User: The target is an ANR family transcriptional regulator from Pasteurellaceae.

Target sequence: MKTQKSTSEKVFNRYLYYATQAVEAEQNGKFNHAIKQWEVAKLSATGGNVAWCEARIAHCKYMLEHPSRWSK

Starting minibinder: SELERYIELVRRRFKNEPSVSEEDLIEAAEFMIIIVEAGKKGKESESEVERQFEQNLELLRVKLRLKAKRKLEELLN

This is the structural model for those sequences.
């Protein structure tokens, strides 16, 4: 059993940080900002996260072209 | 199908989250398909694929918190 409560080290997860910002931008309907954040997240992404960033960028571009599709 | 299996898996994980929509579940399931396929291509371990899935479930949790916040603001108007 592993508990992380005593760990004093903090590892900055650059992918997760920028992906989180991209998700927040999407939820606020700011799809152009979300694209920028996904692009930055992609620079730090590995494995399937690269493909996911690309899928989200495509989604955000679609939403910019179809603003009536956004549901708050 | 495999998509439906992943949808159900995510649904169970978020069964107590009232703001989760069917589209949210589909989105998360699509992500699972993508990371499994990428993991096979890159010969990633099952544990690494699982870690990436859990990491992106954290992104869904962020989304749900923001949706819940908006619903609360709506009710207060």
């Amino acid at each position: 059993m592993k508990t992380q409560k005593s760990t004093s080290e903090k590892v900055f997860n650059r992918y997760l940080y920028y992906a989180t910002q991209a998700v927040e931008a999407e939820q606020n309907g700011k799809f152009n900002h979300a694209i920028k954040q996904w692009e930055v997240a992609k620079l730090s992404a590995t494995g399937g996260n690269v493909a996911w960033c690309e899928a989200r960028i495509a989604h955000c571009k679609y939403m910019l072209e179809h603003p009536s599709r956004w549901s708050k | 199908s495999e998509l439906e299996r992943y949808i159900e898996l995510v649904r169970r994980r978020f069964k107590n989250e009232p703001s989760v929509s069917e589209e949210d579940l589909i989105e998360a399931a699509e992500f699972m398909i993508i990371i499994v396929e990428a993991g096979k291509k890159g010969k990633e371990s099952e544990s690494e694929v699982e870690r990436q899935f859990e990491q992106n479930l954290e992104l869904l949790r962020v989304k749900l918190r923001l949706k819940a916040k908006r619903k609360l603001e709506e009710l207060l108007n």

Expert: All structures and effects on binding here are a prediction model's presumably reasonable guesses, not measurements.

User: Hypothetically, would Gln55Asp with Lys63Glu make this binder worse or better at binding the target?

Expert: Far worse, by prediction. In the binder's third helix, Gln55 hydrogen-bonds to target Asn49 and Lys63 rests against target Gln27. With both made acidic, no reliable binding arrangement emerges, so the contacts cannot show which replacement matters. The starting sequence remains the working design.

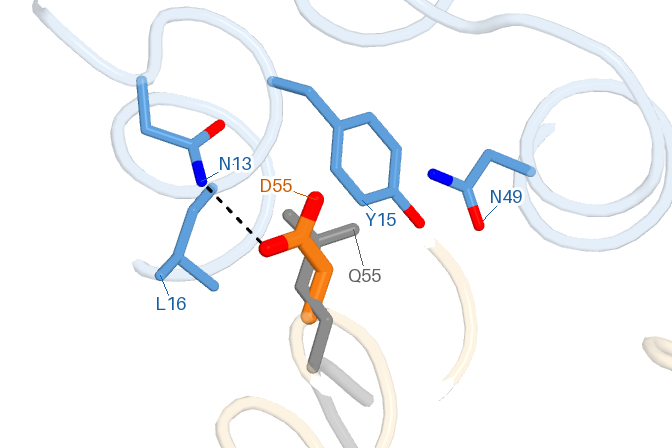
Gln55Asp, with the old side chain gray, the new one orange, and target Asn13, Tyr15, Leu16 and Asn49 blue. Only one of the repeated predictions is pictured each time, with dashes for its possible hydrogen bonds; some don't hold up in repeat predictions, and the text doesn't count them.

User: Would Phe31Ile with Arg70Glu help or hurt the interaction?

Expert: Hurt, the prediction says. In the binder's second helix, Ile31 keeps phenylalanine's contact with target Trp52, though binder Glu27 loses its own. In the third, Arg70 donates a hydrogen bond to the backbone of target Gln27. Glutamate cannot do that and only grazes target Lys72, which may contribute to the decline.

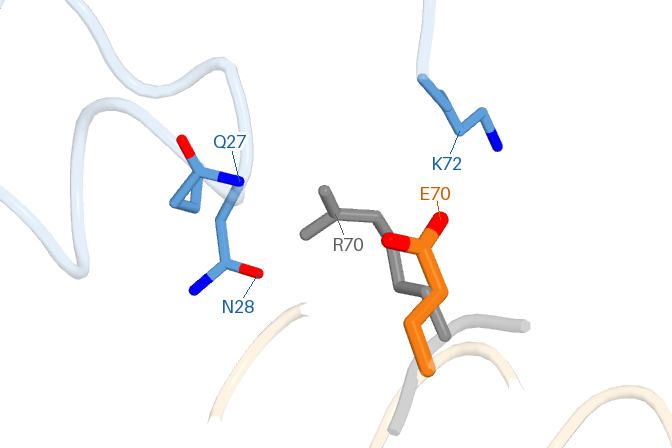
Arg70Glu beside target Gln27, Asn28 and Lys72.

User: Relative to the working design, is a candidate with Glu27Met, Leu59Asn, Lys63Pro and Lys67Arg tighter or looser?

Expert: Much looser, as modelled, and it has no dependable placement. It gives up binder Glu27's salt bridge to target Arg56 and Leu59's nonpolar fit against target Leu16, Ala19, Thr20 and Val23. Proline may also disrupt the third helix.

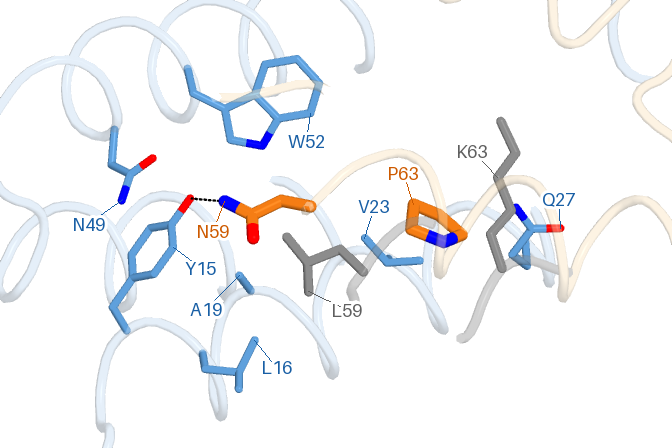
Leu59Asn and Lys63Pro with target Leu16, Ala19, Val23 and Gln27.

User: In deciding what to keep, should we expect Phe31Val, Gln52Ala, Val62Ser and Lys63Asn to worsen binding?

Expert: Yes, predicted binding is far worse, with no convincing complex. Alanine cannot reproduce Gln52's hydrogen bond to the backbone of target Gly48. The other replacements shrink side chains that lie against target Trp52, Thr20 and Gln27, so several losses may add up.

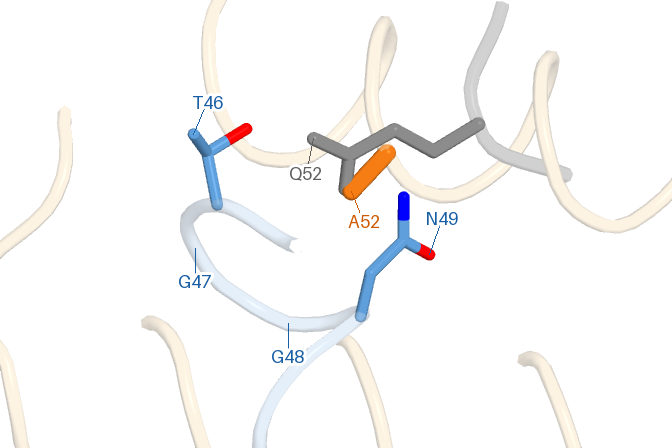
Gln52Ala beside target Thr46, Gly47, Gly48 and Asn49.

User: Would Gly39Ala, Asn56Leu, Leu66Gln and Arg70Lys make binding worse or better?

Expert: Far worse in the prediction, which leaves the binder's position uncertain. Leucine cannot supply Asn56's hydrogen bonds to target Tyr15 and Asn49, and the Leu66 that lies along target Glu24 and Gln27 turns polar. Either could matter, while binder Gly39 has no lasting contact to lose.

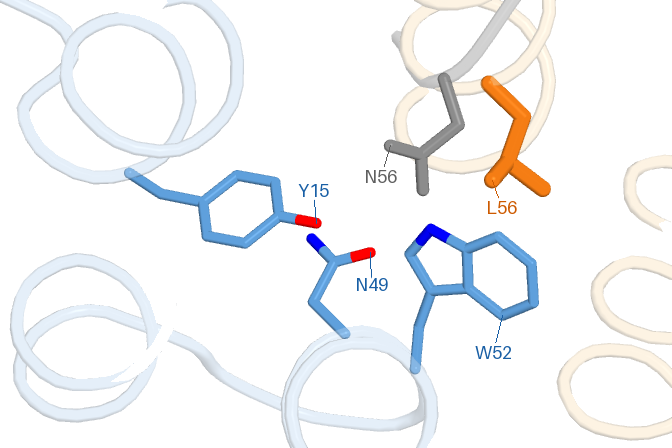
Asn56Leu, overlaid on the earlier pose, with target Tyr15, Asn49 and Trp52.

User: Would Glu27Asp, Gln52Asn, Leu59Pro and Leu66Gln help or hurt?

Expert: They are expected to hurt badly, and no clear binding mode appears. Proline removes the leucine that meets the target helix from Leu16 to Val23, and lacks the backbone hydrogen a helix needs. The shorter side chains at binder positions 27 and 52 may also fall short of target Arg56 and Gly48.

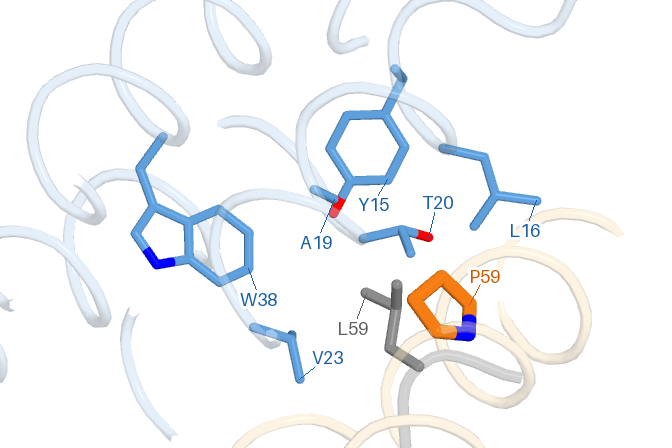
Leu59Pro, overlaid on the earlier pose, with target Leu16, Ala19, Thr20 and Val23.

User: Is the candidate with Lys63Phe and Arg70Gln tighter or looser than the working design?

Expert: Much looser, by prediction. Both original residues engage target Gln27, Lys63 by lying against it and Arg70 by bonding to its backbone. Disturbing both may release this end of the interface, though the new complex is too uncertain to confirm that.

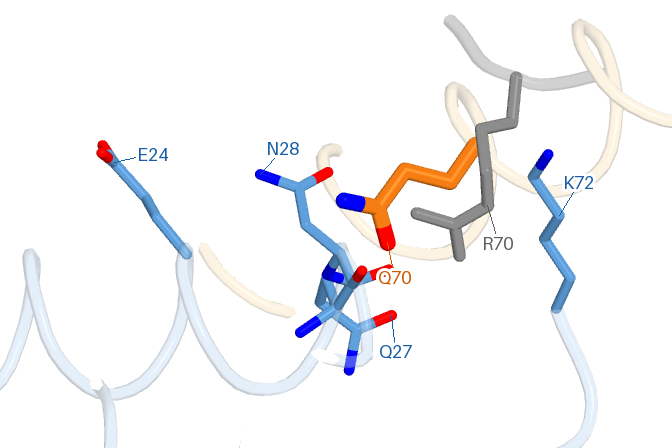
Arg70Gln, overlaid on the earlier pose, with target Glu24, Gln27, Asn28 and Lys72.

User: Should a candidate with Ala38Thr, Glu44Asn, Asn56Leu and Arg70Asp bind worse than the working design?

Expert: Yes, far worse as computed, and it sits differently. Binder Asp70 forms a salt bridge with target Arg56 instead of bonding to Gln27, and Thr38 meets target Asn13. Leu56 loses the hydrogen bonds to target Tyr15 and Asn49, while Asn44 makes no lasting contact. The new salt bridge apparently cannot repay the losses.

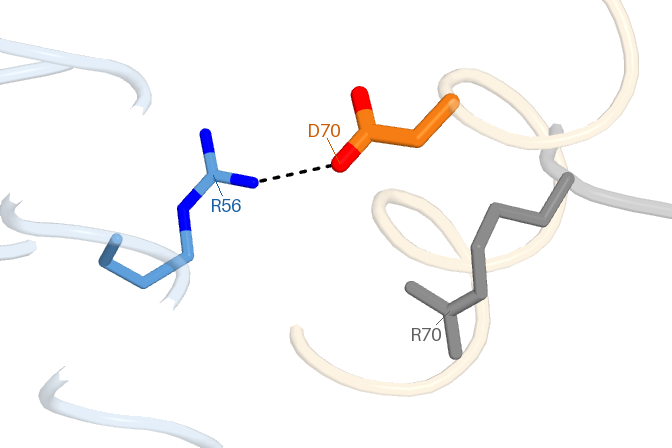
Arg70Asp with target Arg56, the old binder overlaid on the new pose.

User: Hypothetically, would Glu27Asp, Phe31Leu, Gln55Glu and Lys67Glu make binding worse or better?

Expert: Far worse, with no trustworthy predicted placement. Two binder side chains touching target Trp52, at 27 and 31, get smaller, and position 55 loses the amide that bonds to target Asn49. The binder also becomes more negative, but these effects cannot be separated.

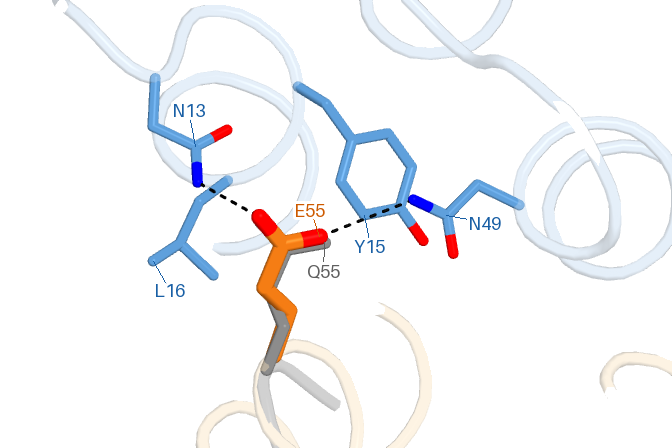
Gln55Glu near target Asn13, Tyr15, Leu16 and Asn49.

User: Would Gln55Tyr, Lys63Trp, Leu66Met and Lys67Asn help or hurt the interaction?

Expert: Hurt greatly, according to the model, which settles on no clear complex. A bulky ring replaces the glutamine bonded to target Asn49, and three binder residues around target Gln27 change at once. Crowding is one possible cause.

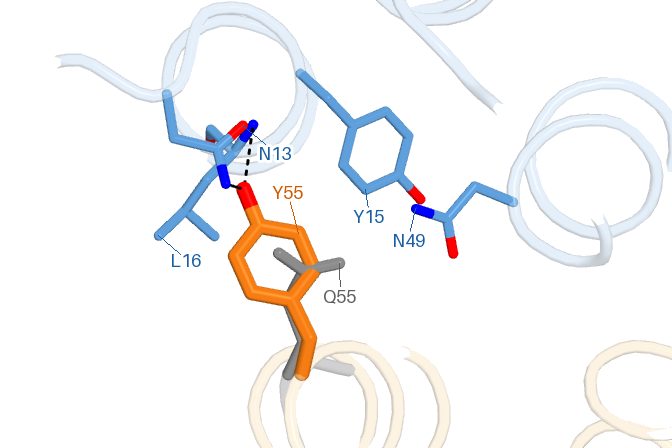
Gln55Tyr near target Asn13, Tyr15, Leu16 and Asn49.

User: Is the candidate with Gln55Asn and Arg70Lys a tighter or a looser binder?

Expert: Neither; its predicted affinity is about that of the working design, which stays. Binder Asn55 keeps the hydrogen bond to target Asn49, adds one to Asn13 and rests against Tyr15. Lys70, a positive donor like arginine, preserves the bond to target Gln27's backbone. The extra contacts bring no evident gain.

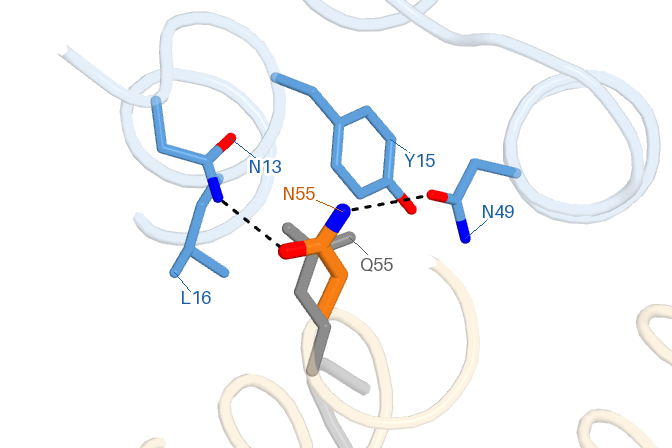
Gln55Asn near target Asn13, Tyr15, Leu16 and Asn49.

User: For choosing what to keep, should Phe31Asn, Leu66Phe, Lys67His and Arg70Tyr weaken binding?

Expert: Yes, the prediction is worse. Binder Asn31 still touches target Trp52, Phe66 shifts from target Glu24 toward Asn28, and His67 gains a hydrogen bond to target Gln27. However, Tyr70 loses arginine's backbone bond and finds no stable partner. That loss, or the missing ring at 31, may outweigh the gain.

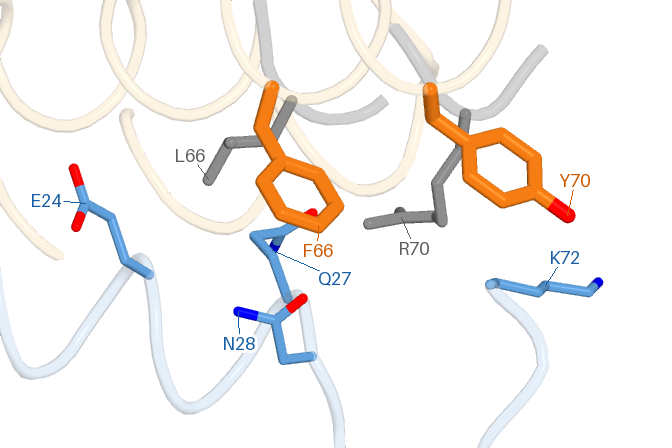
Leu66Phe and Arg70Tyr with target Glu24, Gln27, Asn28 and Lys72.

User: Would Glu46Ala with Gln55Asp make this binder worse or better?

Expert: Better, by prediction, and this becomes the working design. Binder Asp55 keeps the hydrogen bond to target Asn49, adds one to Asn13 and lies against Tyr15. A short acceptor seems to suit these two amides. Yet Asn55 makes the same contacts without a gain, and Asp55 fares badly when paired with Lys63Glu. Glu46Ala may therefore matter too, although neither residue at binder position 46 holds a target contact.

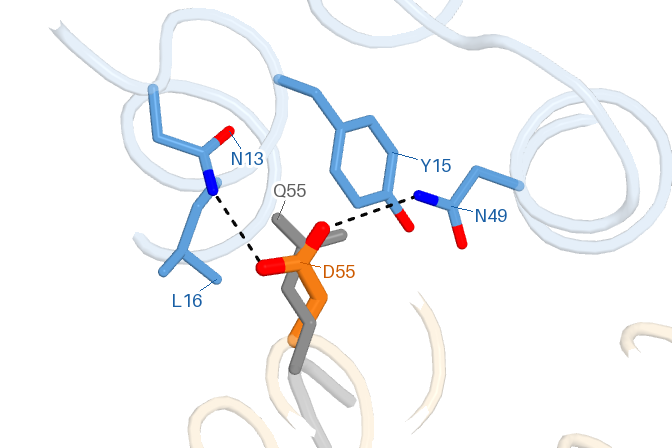
Gln55Asp near target Asn13, Tyr15, Leu16 and Asn49.

User: Would adding Ala38Ile, Gly42Glu, Lys63Glu and Leu66Tyr help or hurt?

Expert: Help, as modelled, so all four join the working design. Binder Ile38 fits against target Gly47 and Gly48, which alanine only skims; glycines leave backbone exposed for a larger side chain to cover. Tyr66 retains leucine's contacts with target Glu24 and Gln27, while binder Glu42 and Glu63 make only glancing contact.

Elsewhere, binder Gln52 gains hydrogen bonds to target Thr46, and Phe31 reaches target Ala51. Binder Glu27 loses its salt bridge to target Arg56, and both it and Ile34 leave target Trp52. No single replacement can take the credit, but Asp55 and Glu63 now coexist, so their earlier result seems to depend on context.

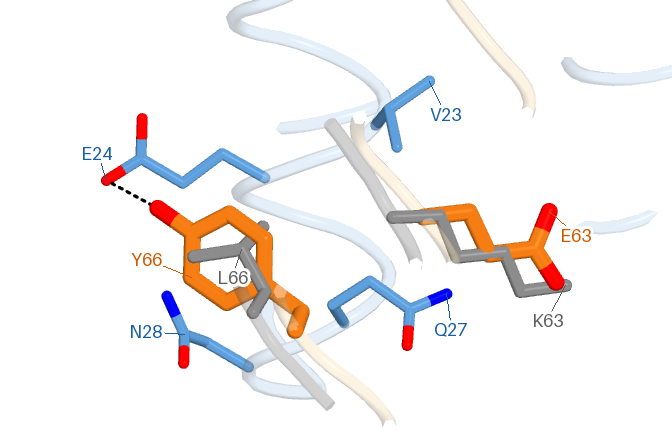
Leu66Tyr and Lys63Glu with target Val23, Glu24, Gln27 and Asn28.

User: Relative to this working design, is a candidate with Phe31Arg and Glu44Gln tighter or looser?

Expert: Looser, the model suggests. Binder Phe31 covers target Gly48, Ala51 and Trp52, whereas arginine keeps only Trp52. In a binder loop, position 44 trades a hydrogen bond to target Gly47's backbone for one to Thr46. Binder Asn56 gains a bond to target Asn49, but Leu59 loses target Trp38 and Arg70 its bond to target Gln27's backbone. A nonpolar ring probably suits position 31 better than a charge.

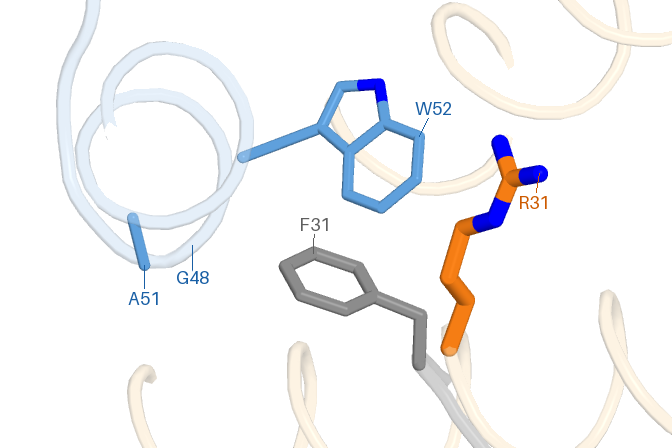
Phe31Arg beside target Gly48, Ala51 and Trp52.

User: Should a candidate with Ile38Phe, Glu44Asp, Leu59Phe and Glu63Asp bind worse than the working design?

Expert: Yes, far worse by prediction, with no credible arrangement. Binder Leu59 nestles among target Leu16, Ala19, Thr20, Val23 and Trp38, and Ile38 already meets the target's glycines, so rings may overfill these sites. Asp44 may also be too short to reach target Gly47.

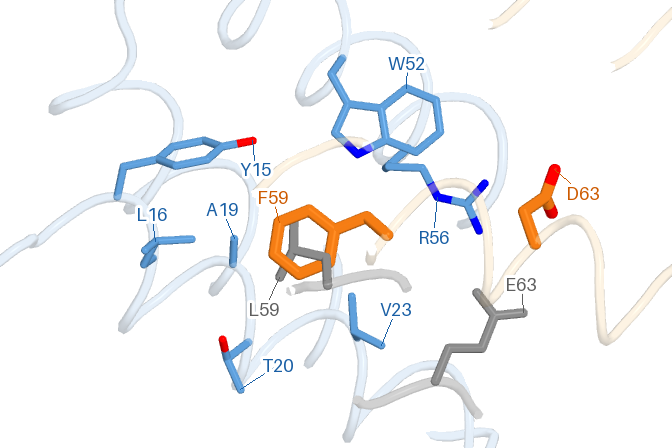
Leu59Phe and Glu63Asp with target Leu16, Ala19, Thr20 and Val23.

User: Hypothetically, would Asp55Phe with Tyr66Lys make binding worse or better?

Expert: Far worse, and the predicted placement is unreliable. Phenylalanine cannot make aspartate's hydrogen bonds to target Asn13 and Asn49. Lysine might seem a match for target Glu24, but it removes the ring lying against that residue and Gln27. Either loss could contribute.

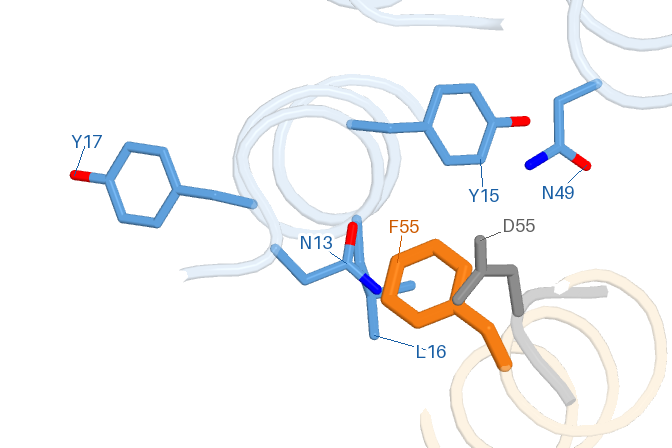
Asp55Phe, overlaid on the earlier pose, with target Asn13, Tyr15 and Asn49.

User: Would Pro18Val, Ile38Glu, Asn56Leu and Tyr66Gln help or hurt?

Expert: Hurt severely, as computed, leaving no well-defined complex. A charge replaces the isoleucine covering target Gly47 and Gly48, and the ring beside target Glu24 and Gln27 disappears. Binder Asn56 only brushes target Trp52 in the working design, and loop residue Pro18 has no lasting contact, so any effects there may be indirect.

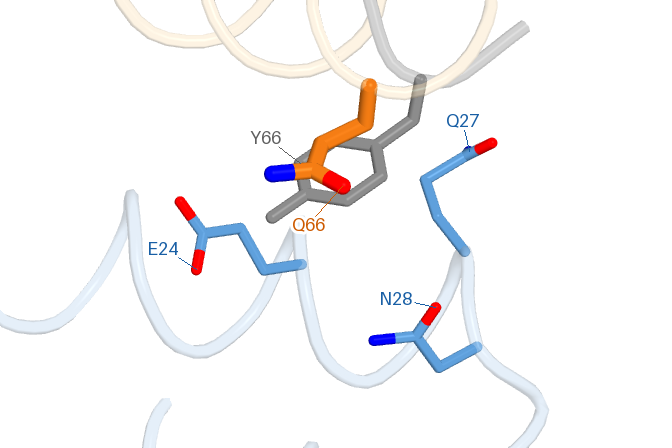
Tyr66Gln beside target Glu24, Gln27 and Asn28.

User: Is a candidate with Glu44Gln, Asp55Phe, Leu59Tyr and Val62Leu tighter or looser?

Expert: Much looser in the prediction, without a dependable binding mode. Position 55 again gives up its bonds to target Asn13 and Asn49. Binder Leu59 and Val62 both meet target Thr20 and Val23, so enlarging them together may push the helices apart.

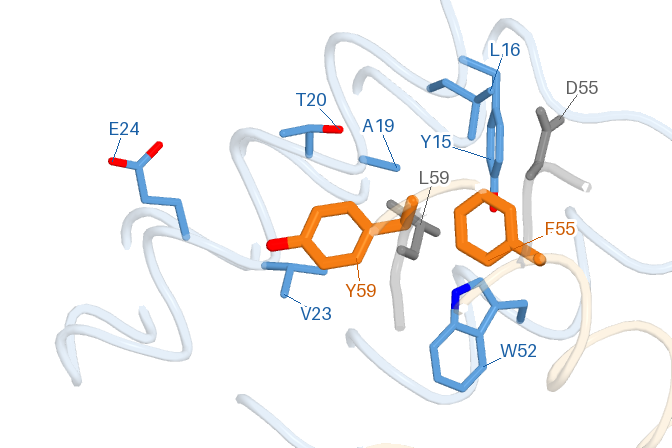
Leu59Tyr and Asp55Phe with target Tyr15, Leu16, Ala19, Thr20 and Val23.

User: Which design is best overall, and what does this target want from a binder?

Expert: The best carries Ala38Ile, Gly42Glu, Glu46Ala, Gln55Asp, Lys63Glu and Leu66Tyr. It is predicted to bind far better than the start, with a confidently modelled interface.

Its sequence: SELERYIELVRRRFKNEPSVSEEDLIEAAEFMIIIVEIGKKEKESASEVERQFEDNLELLRVELRYKAKRKLEELLN

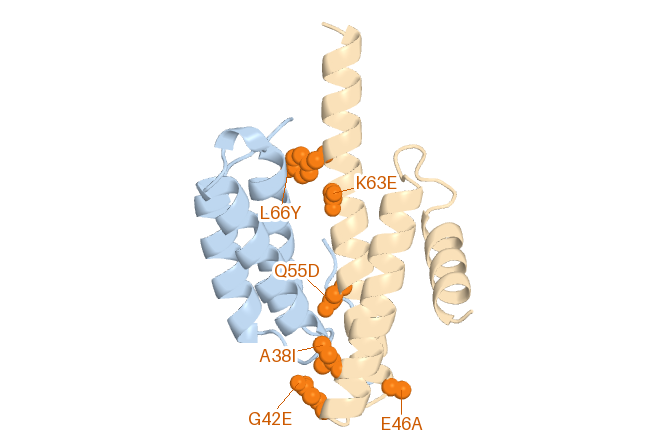
The whole final complex, with the target pale blue, the binder pale orange and side chains that differ from the start as orange spheres.

The predictions favor moderately sized nonpolar residues at the center of the binder's third helix: Leu59 against target Leu16, Ala19, Thr20, Val23 and Trp38, with Val62 alongside. In the second helix, they favor aromatic Phe31 against target Ala51 and Trp52, and branched Ile38 over target Gly47 and Gly48.

Around these, they favor hydrogen-bonding side chains: a short one at 55 for target Asn13 and Asn49, Gln52 for target Thr46 and Gly48, and Glu44 for target Gly47's backbone. At the other end, Tyr66 lies along target Glu24 and Gln27, and a long positive donor at 70 reaches the latter's backbone.

They argue against proline in the third helix, rings at 55 or 59, leucine at 56, acids at 70 and losing the ring at 31. Every candidate combines replacements, so each preference is an inference that may shift with its neighbors.